The target is a D-isomer specific 2-hydroxyacid dehydrogenase catalytic domain-containing protein from rosids, possibly just one domain of it: MAKPVSIEVWNPNGKYRVISTKPMPGTRWINLLIEQDCRVEICTEKKTILSVEDIISLIGNKCDGVIGQLTEDWGETLFAALSRAGGKAFSNMAVGYNNVDVNAANKYGVAVGNTPVSFTFPLSCK

The starting binder was this nanobody: QVQLVETGGGLVQPGGSLRLSCTASGFTLSDYTTTWYRQAPGKQRELVAVIGSRRGKENYTDSVRGRFTISRDNTKNMVYLQMNSLKPEDTAVYYCNVLEPDSWGQGTQVTVSS

Computed backbone of the complex, before any changes:
């Protein structure tokens, strides 16, 4: 039976909800998101590879953006779920797009970036 | 062509149980990710549970974890939501949905009240 993932929350009253599926070093990326009025939720599971279903559960009902990992399958299913939750932005934490179906992201209106700062443009336009 | 029908809703007392069914016609449910959502009056539609294609890995929103179980019967082309330890806040219309393609059923009413 699936277990809840451990979540660390920054700026809990932020207007936009952004999820990072793993922790990243430093706090500068968090502060940049907070400056854009983002509530930042960080999955603190160290060694767990999150499934599509785990990420759908994290996205929930309302999620504006996700910072994901190369181990995750960001295809039609995840972009559909993110879009349904109102999401406009996705970024991999590391360089690379092997795990990302860019055509699916375009289909569902989700901008794809390579760093957390890539969120500032799509979210601020909203 | 593609249709989803939810059944199994009803009136139940707090602490009771219900099993909802989602029947698909025109496609094979095990090829898709199936999601249960619910919508209470005046509220936005809320994710409840998800079951993945083929292997059937599942997950849940925190408010139902440990009380609800999503499952699939491939021989009947059906997905179920077993709801135990029901609470008044579970009162809603429940929908099954296939995220790709984006297909919805008509919904089934669940009412939990003494």
């Amino acid at each position: 039976m699936a277990k809840p993932v451990s979540i660390e929350v920054w700026n809990p009253n932020g207007k936009y909800r952004v999820i990072s599926t793993k922790p990243m070093p430093g706090t500068r990326w968090i502060n940049l998101l907070i400056e854009q009025d983002c509530r930042v939720e960080i999955c603190t599971e160290k060694k767990t590879i999150l499934s599509v279903e785990d990420i759908i559960s994290l996205i929930g009902n309302k999620c504006d953006g996700v910072i994901g990992q190369l181990t995750e399958d960001w295809g039609e299913t995840l972009f559909a779920a993110l879009s349904r939750a109102g999401g406009k932005a996705f970024s991999n934490m590391a360089v690379g797009y092997n795990n990302v179906d860019v055509n699916a992201a375009n289909k569902y209106g989700v901008a794809v970036g390579n760093t957390p700062v890539s969120f500032t443009f799509p979210l601020s336009c909203k | 062509q593609v249709q989803l029908v939810e059944t199994g809703g009803g009136l139940v007392q707090p602490g009771g149980s219900l099993r909802l069914s989602c029947t698909a016609s025109g496609f094979t449910l095990s090829d898709y990710t199936t999601t249960w959502y619910r919508q209470a009056p005046g509220k936005q539609r809320e994710l409840v549970a998800v079951i993945g294609s083929r292997r059937g890995k599942e997950n849940y929103t925190d408010s139902v974890r440990g009380r609800f179980t999503i499952s699939r019967d491939n021989t009947k082309n059906m997905v179920y939501l077993q709801m135990n330890s029901l609470k008044p806040e579970d009162t809603a219309v429940y929908y099954c949905n296939v995220l790709e393609p984006d297909s919805w059923g008509q919904g089934t009413q669940v009412t939990v009240s003494s």

The site was mostly helical, taking in target residues 52–57, residues 76–84 and Y108, with loops at the N-terminus and around N61. It offered acidic side chains (E53, D54, E76), a nonpolar patch around I56, and the positive charge of R84. The nanobody met it with all three CDRs and a good deal of framework. Both chains are numbered sequentially, so these are not Kabat or IMGT positions.

All the structures and binding changes here come from computation, not experiment. Each variant was built on the best design up to that point, which I call the parent, and compared with it.

The first variant combined L99Y and D102W in CDR3. Binder L99 had only grazed target I56, T77, A80, A81, R84 and Y108, while binder D102 made a salt bridge with target R84. The pair was computed to be unfavorable and was dropped. With no reliable pose there were no new contacts to inspect. Losing the charge pair and crowding in two aromatic rings are both plausible costs, but this variant could not separate them.

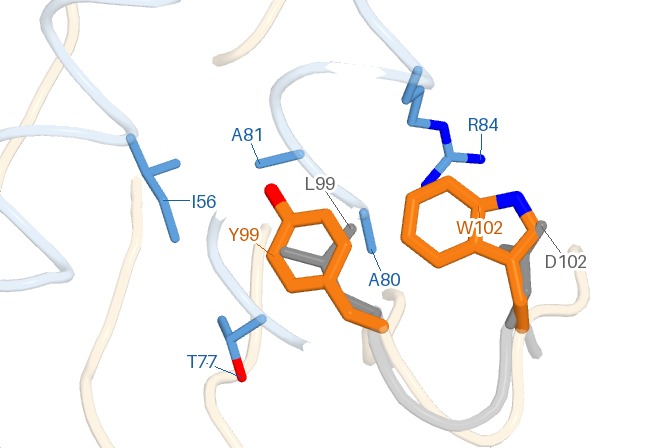
L99Y and D102W near target I56, T77, A80, A81 and R84, with old side chains in gray, new ones in orange and target residues in blue. Only one of the repeated predictions is pictured each time, with dashes for its possible hydrogen bonds; the text counts only contacts that most of the models share.

L99W changed that same lightly touching leucine by itself, with D102 left in place. By the model, this variant was less likely to bind than the starting design, and it could not be placed with confidence. Light contact need not mean spare room: the space beside target A80 and A81 may take a leucine but not a large, rigid ring.

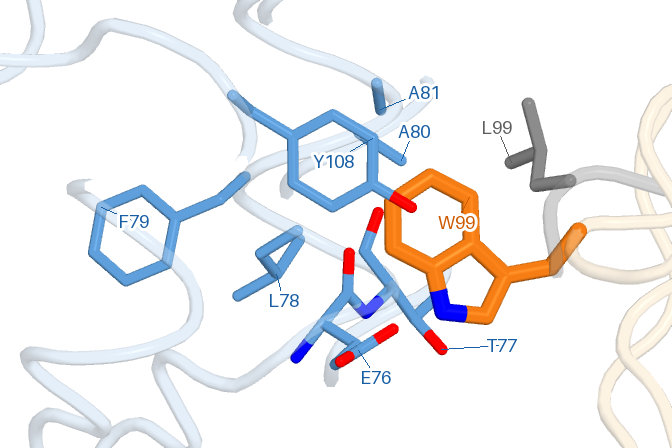
L99W superimposed on the parent's pose, with target residues 76–81 and Y108.

Next came S53K in CDR2 with N97Q in CDR3. Binder S53 had just brushed target E53, and binder N97 hydrogen-bonded to target R84. The modelled interaction got stronger, and this variant became the parent. The new K53 lay at the fringe of target E53 and T77, while Q97 touched R84 only faintly, without the hydrogen bond. Those contacts don't explain the gain. A lysine near an acidic patch could help electrostatically, but neither mutation was tested alone.

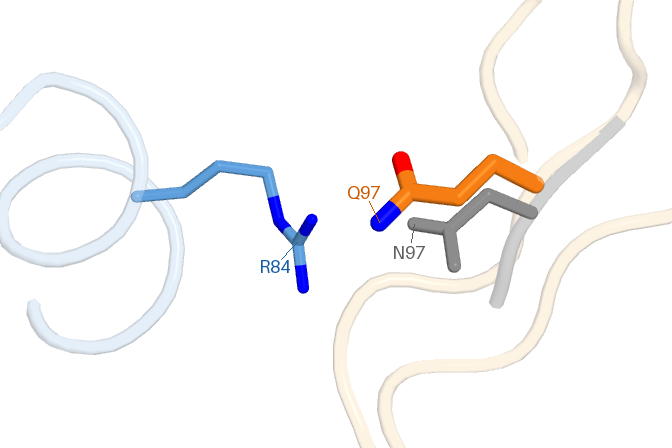
N97Q beside target R84.

G52L put a side chain on a CDR2 glycine that had made only slight contact with target E53. It was computed to be strongly unfavorable, gave no dependable pose and was not kept. Replacing glycine adds bulk and restricts the backbone, and this parent may have been unable to absorb one or the other.

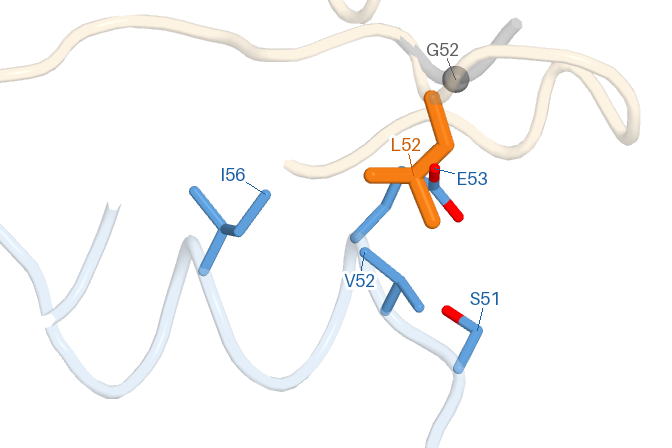
G52L overlaid on the parent's pose, near target S51, V52, E53 and I56.

E58L and N59S were tried together, also in CDR2. Binder E58 had skimmed target M1 and A2, whereas binder N59 rested against target A2, D54 and S57 and hydrogen-bonded to D54. The modelled interaction became much weaker, so the parent stayed. No convincing complex emerged. The variant both swapped a charge for a greasy side chain and shortened a hydrogen-bonding one, and the loss could not be pinned on either.

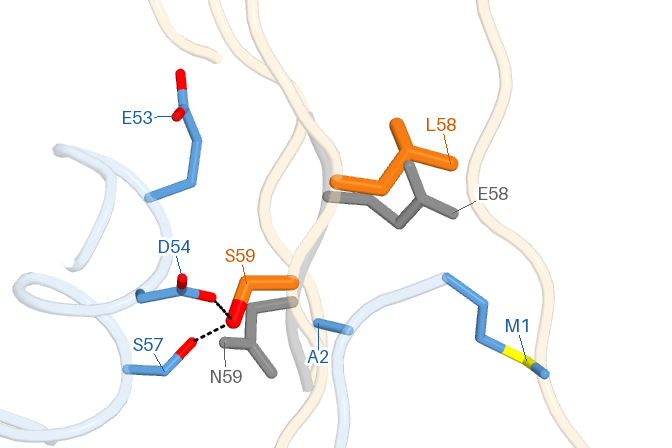
E58L and N59S with target M1, A2, E53, D54 and S57.

V50Y enlarged a CDR2 valine that sat against target E53 and I56. The model made this variant far less likely to bind and found no reliable placement for it. Valine against isoleucine is a compact nonpolar contact, and a tyrosine ring probably needed more room than the target helix left.

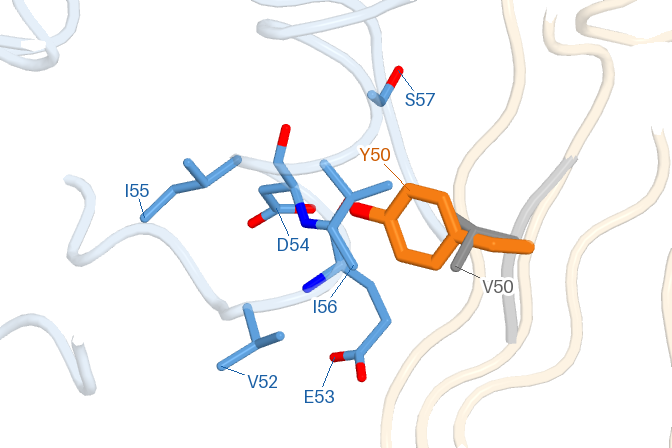
V50Y laid onto the parent's pose, alongside target residues 52–57.

Another variant paired V50R with K57R. Besides the valine's contact with target E53 and I56, this affected binder K57, which in this parent only brushed target S51 and E53. The combination was computed to be highly unfavorable, again with no trustworthy pose. Arginines can look attractive near target E53 and D54, but one at position 50 would push a long, charged group toward I56. That fits the tyrosine result, although K57R may have contributed.

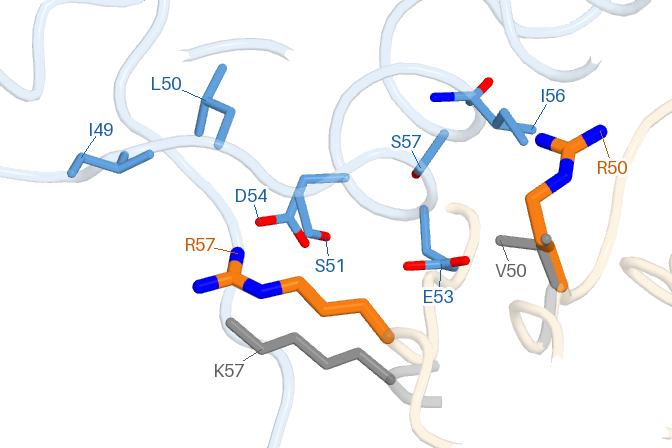
V50R and K57R overlaid on the parent's pose, with target S51, E53, D54, I56 and S57 among the residues drawn.

T33S removed a methyl group from the CDR1 threonine that leaned on target T77. The modelled interaction weakened sharply, and no pose was well supported. Serine keeps the hydroxyl, so I would infer that the threonine's nonpolar bulk helped seat the loop on the target.

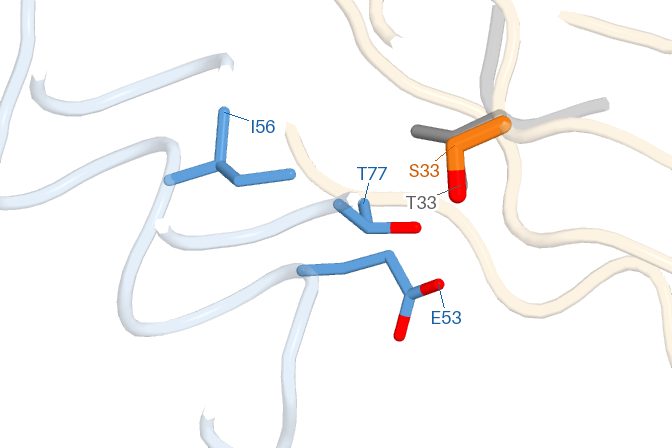
T33S near target E53, I56 and T77.

T33R replaced the same threonine, and its contact with target T77, with a long, positive side chain. This variant was much less likely to bind, by the model, and the parent was retained. Without a credible pose the reason is uncertain, but arginine may have been too long or too charged for the space between the target helices, even with E53 nearby.

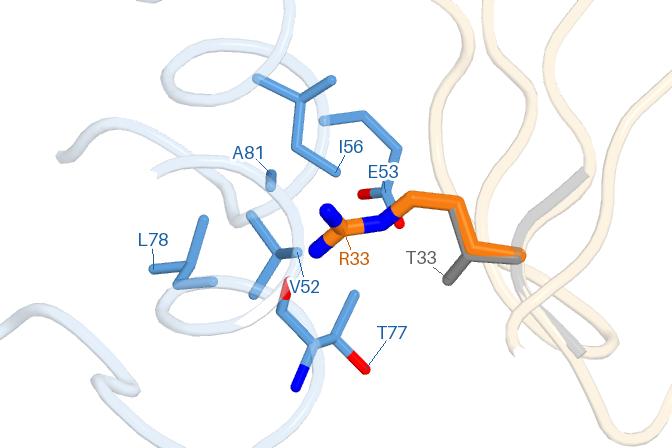
T33R superimposed on the parent's pose, among target V52, E53, I56, T77, L78 and A81.

V50F, or a larger ring, was not what the next variant examined; it returned to CDR2 with G52V, placing a branched side chain where glycine had grazed target E53. The change was computed to be very unfavorable and left the binder without a dependable placement. As with leucine, this parent seemed unable to accommodate the added bulk or the loss of backbone freedom.

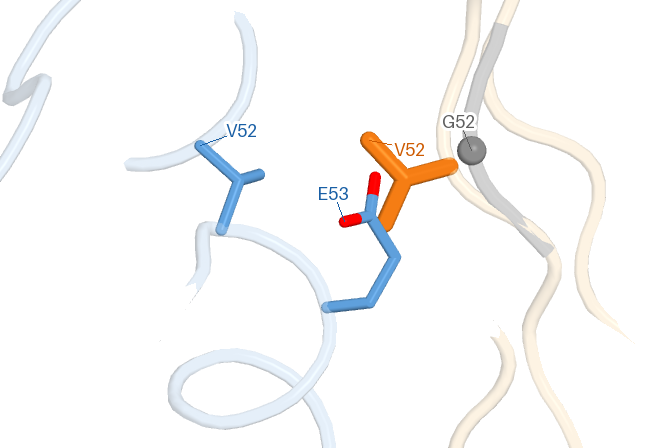
G52V laid onto the parent's pose, next to target V52 and E53.

V50F was then combined with E100D in CDR3. Binder V50 contacted target E53 and I56. Binder E100 lay against target E76 and T77, hydrogen-bonding to both the side chain and backbone of T77 despite the like charge of E76. The modelled interaction got far weaker, and no reliable pose was found. Phenylalanine could have crowded I56, as suspected for the other large residues at 50, and the shorter aspartate might not have reached T77. Either could account for the result.

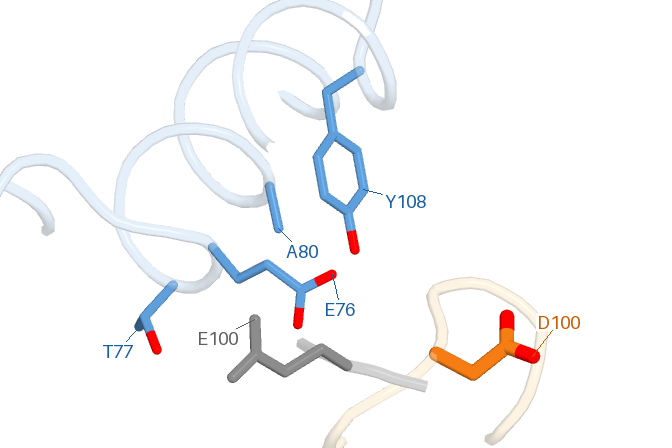
E100D overlaid on the parent's pose, with target E76, T77, A80 and Y108.

T33H came with N59S, changing the binder threonine on target T77 and the binder asparagine that touched target A2, D54 and S57. The modelled interaction was essentially unchanged, so neither mutation was carried forward. H33 kept the T77 contact, added target V52, E53 and I56, and hydrogen-bonded to E53. S59 touched E53 and hydrogen-bonded to D54, S57 and the backbone of M1.

Elsewhere, binder L47 and Y60 lost their backbone hydrogen bonds to target N61 and S57. Binder R45 gained one to N61, Q97 bonded to target R84, and L99 settled on target I56. The interface seems to have traded contacts for no net gain. Serine at 59 was evidently tolerable in this company, which casts some suspicion on E58L in the earlier pair.

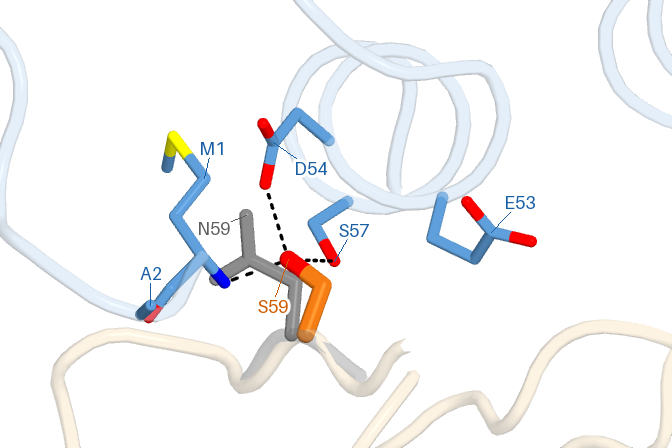
N59S with target M1, A2, E53, D54 and S57.

D102Y altered only the binder aspartate that formed the salt bridge with target R84. It was computed to be unfavorable, and the complex could not be modelled with confidence. Tyrosine can stack against arginine but cannot offset its charge. Together with the earlier variant carrying D102W, this suggests that an acid suited the position better than a ring.

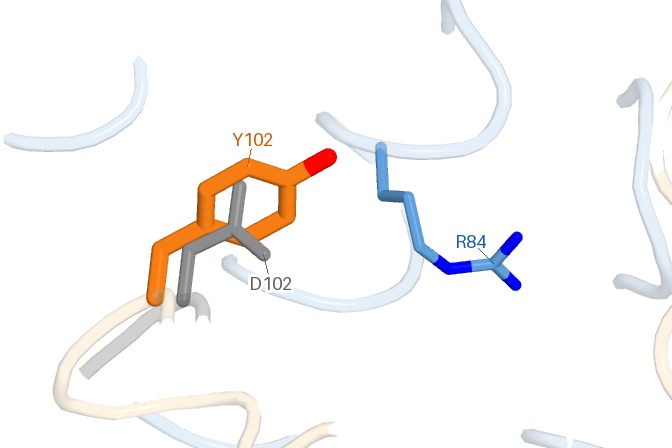
D102Y beside target R84.

P101L changed a CDR3 proline that had no consistent contact with the target. By the model, the variant was more likely to bind, and it became the new parent. L101 made no lasting contact either, but binder K53 gained a hydrogen bond to target T77, binder K57 came to rest on target E53, and binder L99 on target I56. The effect was presumably indirect: removing proline's backbone constraint may have let CDR3, and the binder with it, sit differently.

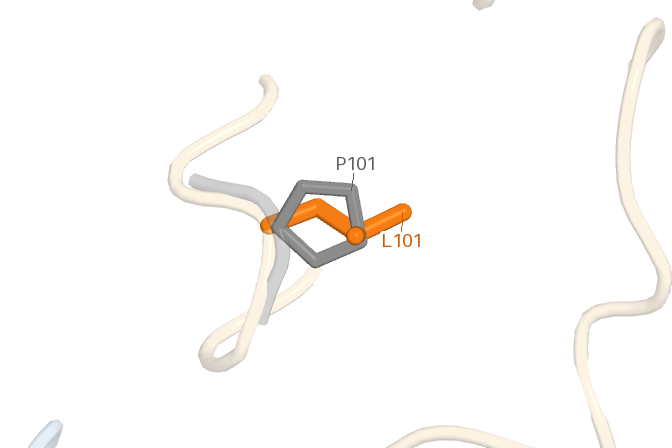
P101L, with no target residue close enough to be drawn.

T33S was retested on this parent, where the threonine still lay against target T77. The modelled interaction got weaker, and the mutation was discarded. This time there was a pose to read. S33 hydrogen-bonded to target E53 but no longer rested on T77, and binder Q97 gained a bond to target R84. Binder K53 lost its bond to T77, and binder K57 and N59 came away from target E53. The new hydrogen bonds apparently did not make up for the lost contacts.

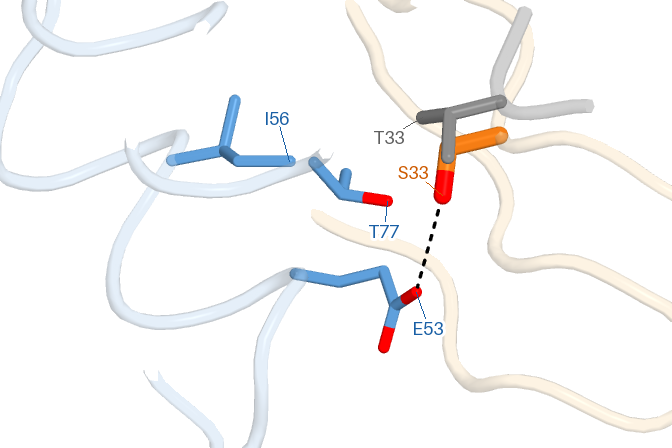
T33S with target E53, I56 and T77.

G52L was also revisited, with the glycine still only skimming target E53. On this parent it was computed to be favorable, and it was kept. L52 lay against target V52 and E53, plausibly covering the valine and the nonpolar stem of the glutamate. Binder Y37 gained contact with target N61, L47 with target G60, and N59 hydrogen-bonded to the backbone of target E53. In exchange, binder L47 lost its backbone bond to N61, V50 its contact with E53, and K53 its bond to T77.

The only sequence difference from the earlier G52L variant was P101L. That change in another loop may have allowed a pose with room for the leucine.

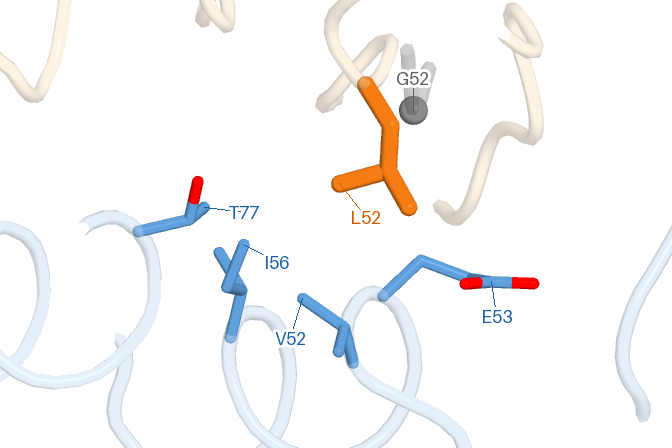
G52L near target V52, E53, I56 and T77.

This was the best design overall, carrying G52L, S53K, N97Q and P101L: QVQLVETGGGLVQPGGSLRLSCTASGFTLSDYTTTWYRQAPGKQRELVAVILKRRGKENYTDSVRGRFTISRDNTKNMVYLQMNSLKPEDTAVYYCQVLELDSWGQGTQVTVSS

It was far more likely to bind than the starting nanobody, by the model, although the predicted interface was only moderately confident.

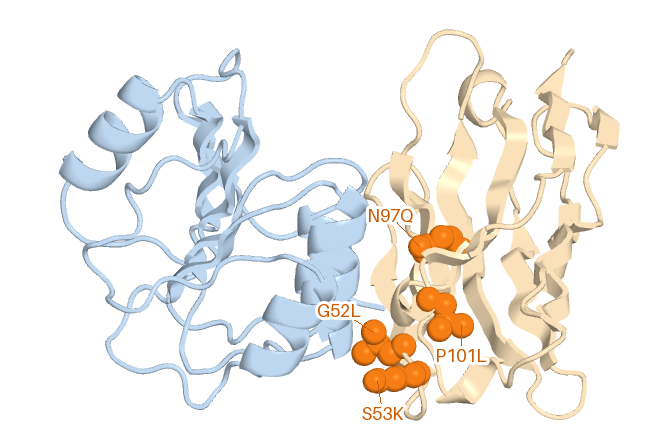
The whole final complex, with the target in pale blue, the binder in pale orange and the side chains that differ from the start as orange spheres.

For this target, the predictions favor compact aliphatic side chains on the helical face: binder V50 on target I56, binder L99 across target I56, A81 and R84, and binder L52 on target V52 and E53, the last only with P101L present. At target T77 they favor keeping binder T33 for close contact and E100 for hydrogen bonding. Target D54 is served by a small polar residue at binder 59, either asparagine or, alongside H33, serine. Binder Y37, Q97 and W104 surround target R84, while framework R45, L47, Y60, D62 and R65 hold the edge along target S57, G60, N61 and the N-terminus.

The predictions argue against large side chains at binder 50, aromatic rings at 99 or 102, and serine or arginine at 33. They support keeping D102, though its salt bridge was not among the final contacts. They also give no reason to add arginines simply because the site is acidic: the favored design relied on modestly sized side chains that fit, and on a CDR3 without the proline at 101.